# Reading a nanobody's interface with SdpR

The target is SdpR, a bacterial transcriptional repressor: MDESTLMRIAKAIADPTRFAILKAIASREEISCGQLAELFPIAQATVSHHLNVLMNAGLVEMRKQGQHHYFRLQRKAVRLFGEWLLRSLAAEAPDTQATSAHVSRENIPSEGG

The starting binder is a nanobody: DVQLQESGGGSVQAGGSLTLSCTASGLTKFISYMGWYRQAPGKERELIATITAKGTAKYKDSVQGRFIITRDNTGDNTKSTVTLQMNRLKPEDTAVYYCNTYDILLGEDTWGQGTRVTVSS

Co-folded model of the target and the binder:
């Protein structure tokens, strides 16, 4: 997962309405736009807009069945984003830098000495 | 904050009807469900009816066809009245009935104080 995709995901989930829609999708195997619109006091066209943003971020996949569109969560994308977030921001503080101190170049060993 | 107030509980003979009412305030667009739970003496609280923001109702099998949930949202949807029309009541319907909201953004329930319904044979 490249950096531009990670940033697109971050932007997609930053909207409270869009995140709530994403949670509704996550609570089911699949859900239609009409079913999503039942959960919120917003127009179905507004739900469709949020779904397009989520699909463009790779968080939601759409499947057609007749005239109905069904949406499901891309759980791998969510997991990869979460792992990246934890690795980037929730890792232990740098004062436990045994590995970085170990690779320091300031102590250049002499060749034979 | 969401605030809920139930009314309409009381005593009725089997076969009778009661209407429960719940007035809600402080609602946000993230209140995706409202509903009624009940708790009979010595039993766990159980979900009996839900209604979505757009008014789609669902019922537990034991009350399907006898109970009707409706929701009337007012103004900018920050206030709502949810009713439960209970028909053909049975002694088994005796319980404390709780109004509930579910905020899907936060994943949190809010509960009313409950209203007691007693159905005598």
């Amino acid at each position: 997962m490249d950096e531009s995709t990670l940033m697109r995901i971050a932007k997609a989930i930053a909207d409270p309405t869009r995140f709530a829609i994403l949670k509704a999708i996550a609570s089911r195997e699949e859900i239609s736009c009409g079913q999503l619109a039942e959960l919120f006091p917003i127009a179905q066209a507004t739900v469709s807009h949020h779904l397009n943003v989520l699909m463009n971020a790779g968080l939601v996949e759409m499947r057609k069945q007749g005239q109905h569109h069904y949406f499901r969560l891309q759980r791998k994308a969510v997991r990869l984003f979460g792992e990246w977030l934890l690795r980037s921001l929730a890792a232990e503080a740098p004062d436990t830098q045994a590995t970085s101190a170990h690779v320091s170049r300031e102590n250049i060993p002499s060749e034979g000495g | 904050d969401v605030q809920l107030q139930e009314s309409g509980g009381g005593s009725v003979q089997a076969g009778g009807s009661l209407t429960l009412s719940c007035t809600a305030s402080g609602l946000t667009k993230f209140i995706s469900y409202m509903g009624w739970y009940r708790q009979a003496p010595g039993k766990e609280r159980e979900l009996i009816a839900t209604i979505t923001a757009k008014g789609t109702a669902k019922y537990k099998d034991s009350v399907q066809g006898r109970f009707i949930i409706t929701r009337d949202n007012t103004g900018d949807n920050t206030k709502s009245t949810v009713t439960l029309q209970m028909n053909r009541l049975k002694p088994e319907d005796t319980a404390v009935y709780y109004c509930n909201t579910y905020d899907i953004l936060l994943g949190e329930d809010t509960w009313g104080q409950g209203t007691r319904v007693t159905v005598s044979s």

Numbering runs sequentially along each chain and follows no antibody scheme. Every structure and outcome here is a computed prediction; nothing has been measured.

The site on SdpR includes a helical face running from P16 to A24, the loop residue R28, and a helix end (A37 to L39) leading into a loop (F40 to A43). The nanobody's CDR1 reaches across the site, CDR2 gathers around target E38, and CDR3 lies against the helical face near target K23. Each mutant is made from the best design so far and compared with it. Substitutions always refer to the binder.

## Y33→R

This CDR1 mutant ranks about level with the start and is not kept. Y33 hydrogen-bonds to target R28 and rests against L39, whereas arginine finds no lasting partner. Those tyrosine contacts therefore seem dispensable here.

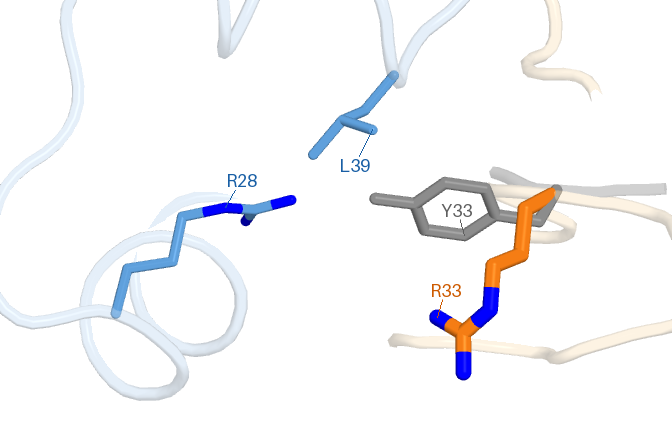
Y33→R near target R28 and L39, with the old side chain gray, the new one orange and target residues blue. Only one of the repeated predictions is pictured each time, with dashes for its possible hydrogen bonds; only those that persist from model to model count as bonds in the text.

## S32→P

Proline at this CDR1 position ranks far worse, and no reliable binding pose emerges. S32 only grazes target L39, so lost contact explains little. Proline restricts the backbone and removes its NH, which may distort the loop.

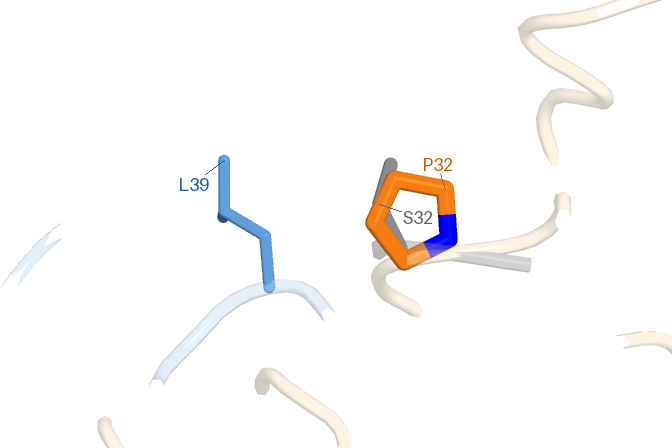
S32→P beside target L39, overlaid on the earlier pose.

## T56→S and G107→S

The pair ranks better and becomes the best design so far. In CDR2, position 56 gives up a hydrogen bond to target E38 but still packs against it. In CDR3, where glycine scarcely reached target K23, serine now hydrogen-bonds to it, although binder L105 loses contact with F19. A hydroxyl suits lysine's amino group, making the new bond a plausible source of the gain, but neither substitution is tested alone.

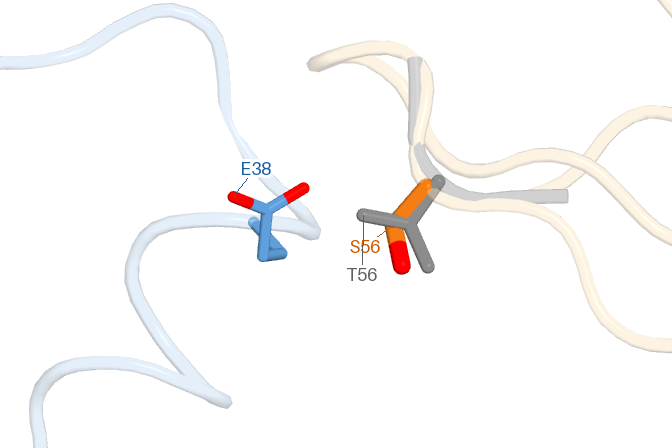
T56→S next to target E38.

## I31→Q and S107→R

This mutant ranks far worse and cannot be placed confidently on the target. I31 in CDR1 had only brushed target L39, while S107 bonded to K23. Arginine could be repelled by that lysine, or losing isoleucine could unsettle CDR1.

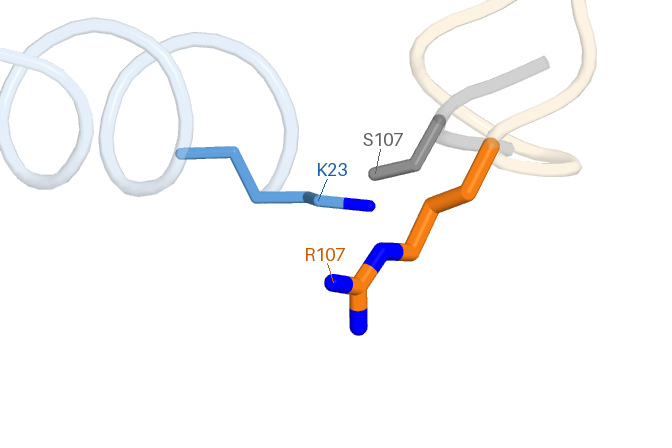
S107→R by target K23, overlaid on the earlier pose.

## T52→P and I104→L

The ranking falls steeply, and the pose is uncertain. T52 in CDR2 had hydrogen-bonded to both the side chain and backbone of target E38, and proline lacks its hydroxyl. I104 in CDR3 had packed against target K23, A24 and F40, where leucine's different branching might fit less well. Either could be responsible.

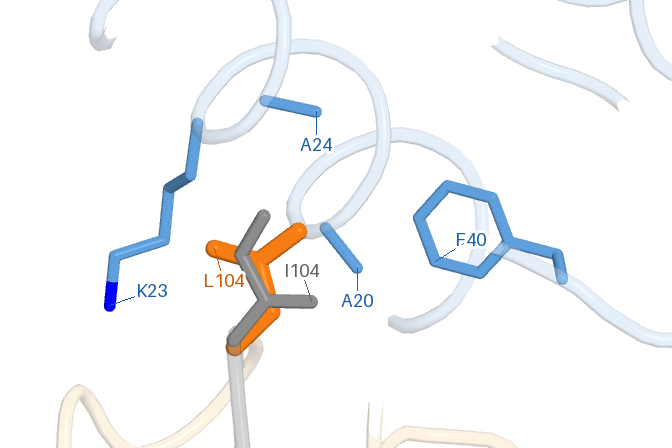
I104→L among target A20, K23, A24 and F40.

## L106→F

The ranking is essentially unchanged, so leucine stays. Both side chains make only glancing contact with target K23, suggesting that this CDR3 position offers a ring little to grip.

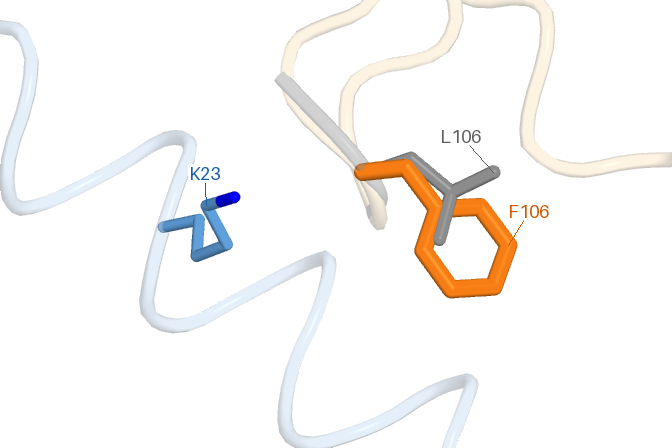
L106→F near target K23.

## F30→S and K54→L

Together these rank far worse, leaving no trustworthy pose. F30 in CDR1 had covered target P16, T17 and A20. K54 in CDR2 had hydrogen-bonded to the backbone of target A37, F40 and I42. Lysine suits the exposed carbonyls at a helix end, and leucine's side chain cannot bond to them. This mutant does not separate the two losses.

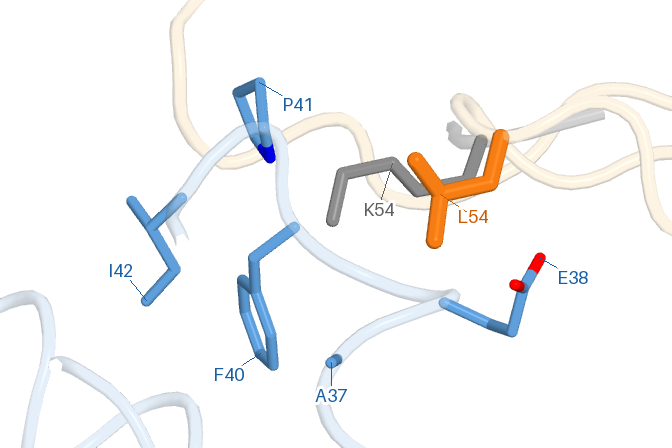
K54→L by target A37, E38 and F40 to I42, overlaid on the earlier pose.

## T52→I and L105→V

This combination ranks far worse, without a dependable pose. Isoleucine keeps threonine's branching but lacks the hydroxyl for target E38. In CDR3, valine shortens a side chain that lay against target A20. Both mutants that replace T52 fare badly, hinting that the hydroxyl matters, though each carries a second substitution.

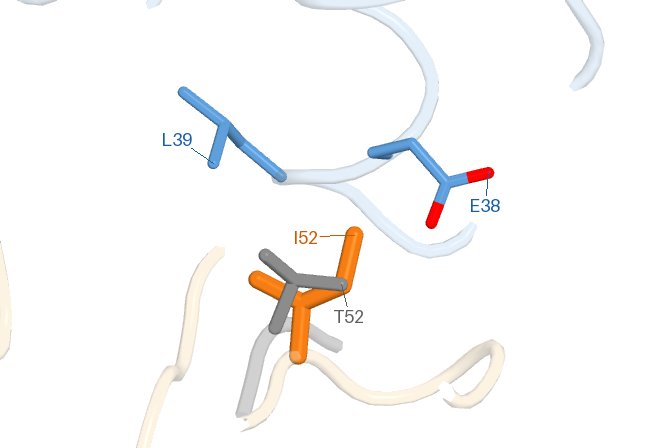
T52→I beside target E38 and L39, overlaid on the earlier pose.

## K29→L and A53→V

The mutant ranks worse. In CDR1, leucine keeps lysine's contact with target P41 but loses its hydrogen bond to T17. In CDR2, valine extends alanine's packing from target F40 to L39 and P41, yet the backbone hydrogen bond to E38 disappears, and binder K54 leaves P41. The lost bonds may outweigh the added packing.

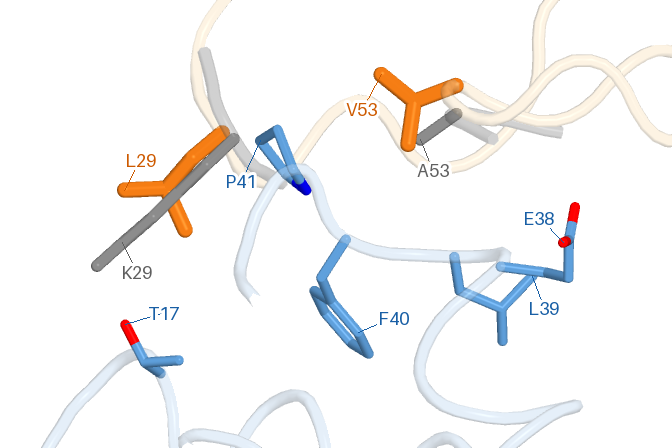
K29→L and A53→V near target T17 and E38 to P41, with the old binder overlaid on the new pose.

## A53→Y

Tyrosine ranks far better and is carried forward. It spreads over target L39, F40 and P41 while preserving the backbone bond to E38. Binder K54 shifts, gaining packing with target A37 but losing its P41 contact and its bond to the F40 backbone. Framework residue N77 now meets P41. The gain probably comes from a broad ring covering a nonpolar patch without breaking the backbone pairing.

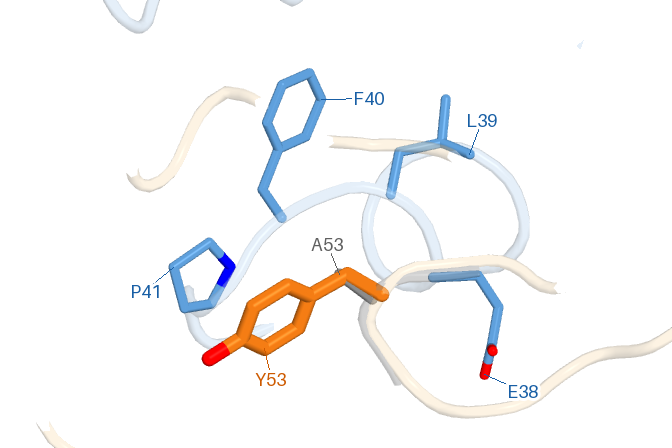
A53→Y against target E38, L39, F40 and P41.

## F30→S

On its own, this substitution ranks far worse. The ring's coverage of target P16, T17 and A20 shrinks to a faint touch on A20. Binder K29 also loses its bond to T17, and Y53 slips off L39. A few contacts gained elsewhere do not compensate. This face appears to need a large nonpolar partner, and F30→S may alone account for the earlier result with K54→L.

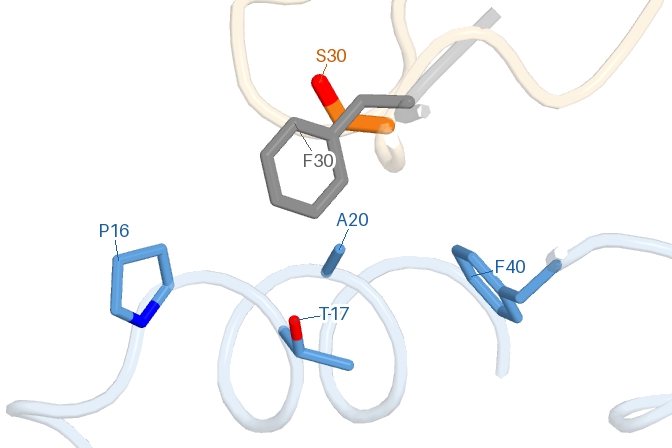
F30→S opposite target P16, T17, A20 and F40.

## L105→R

Arginine ranks worse. In the best design so far, L105 packs against target P16, F19 and A20, and its backbone bonds to K23. Arginine keeps all of this except F19, while neighboring binder I104 loses its own backbone bond to K23. A positive charge probably sits poorly on a nonpolar patch beside a lysine.

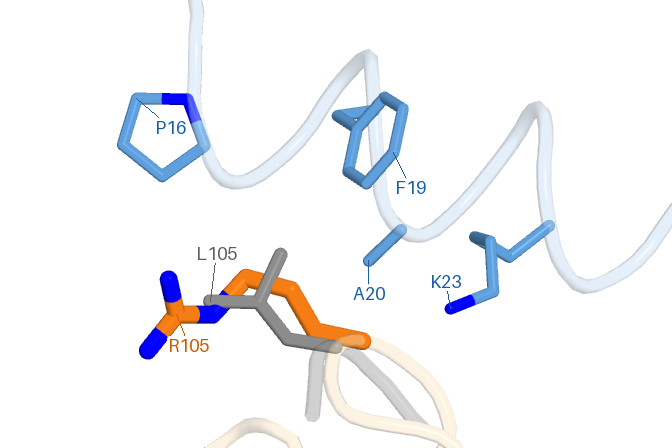
L105→R along target P16, F19, A20 and K23.

## S56→P

This mutant also ranks worse. Proline packs against target E38 as serine did, but binder T52 loses its packing and side-chain hydrogen bond with that glutamate. The cost seems indirect, perhaps through a reshaped CDR2 turn.

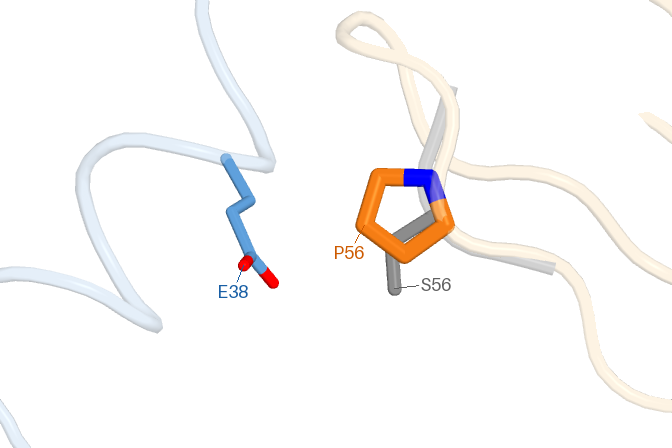
S56→P beside target E38.

## Y53→G

Removing the side chain makes the design rank far worse. Packing on target L39, F40 and P41 vanishes along with the backbone bond to E38. Binder T52 also loses its packing and its bond to the E38 backbone. Glycine likely both uncovers the patch and loosens the loop.

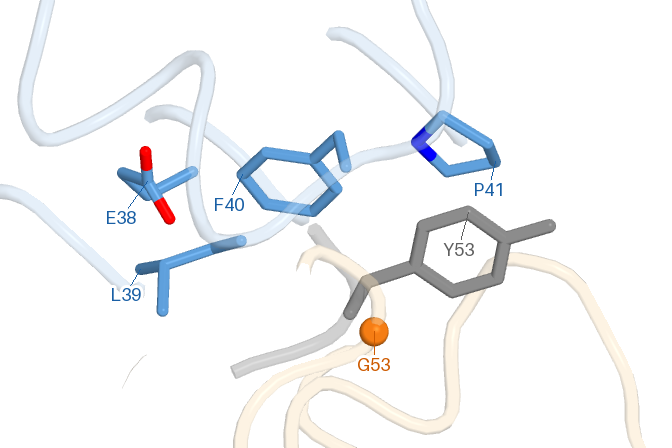
Y53→G facing target E38 to P41.

## Y53→L and I104→M

The pair ranks far worse. Leucine reaches the same target residues as tyrosine, though binder N77 leaves P41 and K54 trades packing on A37 for a bond to the F40 backbone. Methionine adds packing on target A20 and K23 but loses the backbone bond to K23. These modest shifts do not readily explain so large a drop, and neither substitution can be singled out.

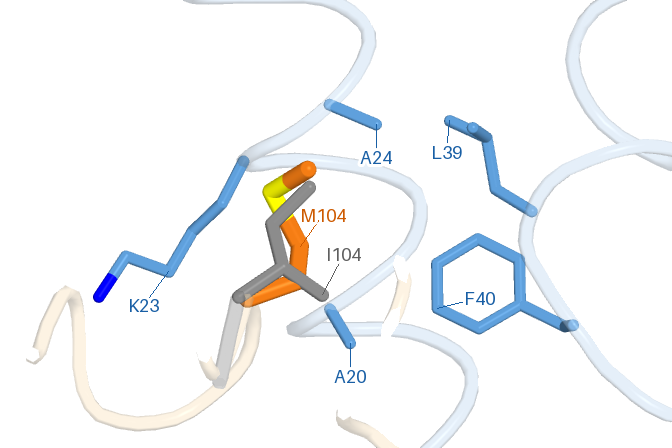
I104→M near target A20, K23, A24, L39 and F40.

## Y33→I and G55→V

This mutant ranks far worse than the best design so far. Isoleucine keeps the contact with target L39 but drops the bond to R28. Valine loses glycine's slight contact with E38, and binder T52 loses its hydrogen bonds to that residue. Since Y33→R shed the R28 bond at no evident cost, suspicion falls on G55→V straining the CDR2 turn, although it is never tested alone.

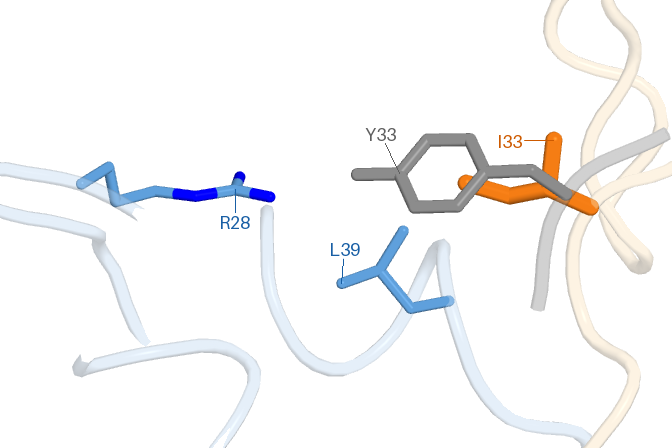
Y33→I near target R28 and L39.

## The resulting design

The best design overall carries A53→Y, T56→S and G107→S. It ranks far better than the start, with a confidently predicted interface.

Its sequence is: DVQLQESGGGSVQAGGSLTLSCTASGLTKFISYMGWYRQAPGKERELIATITYKGSAKYKDSVQGRFIITRDNTGDNTKSTVTLQMNRLKPEDTAVYYCNTYDILLSEDTWGQGTRVTVSS

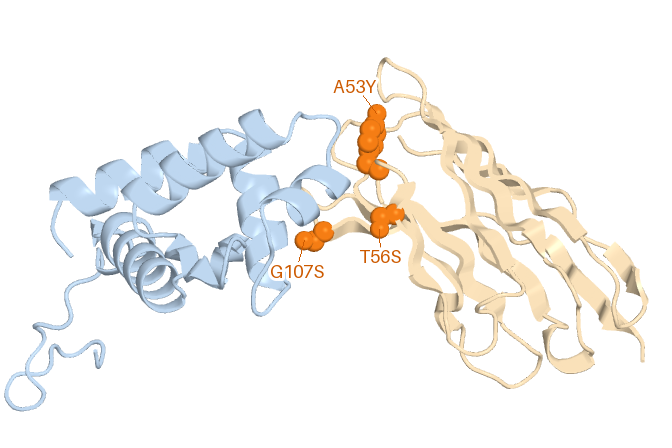
The final complex, with SdpR pale blue, the nanobody pale orange and the substituted side chains as orange spheres.

## What SdpR wants from a binder

The predictions favor covering two largely nonpolar patches. Target L39, F40 and P41 suit a broad aromatic side chain at binder position 53, with tyrosine the best of those tried. The helical face from P16 to A24 suits phenylalanine at 30 and aliphatic side chains at 104 and 105.

Around these patches, the favored design places polar partners, though the evidence for each is less direct. Target E38 takes a hydroxyl at binder position 52 and backbone bonds from 53 and 54. Lysine at 54 meets the carbonyls at the helix end, and lysine at 29 bonds to T17. Target K23 takes the CDR3 backbone and a small hydroxyl side chain at 107.

Positions 33 and 106 each tolerate at least one alternative. The predictions argue against stripping the rings from 30 or 53, putting proline at 32 or 56, and bringing positive charge near target K23. They also suggest caution with anything that disturbs the CDR2 turn around target E38.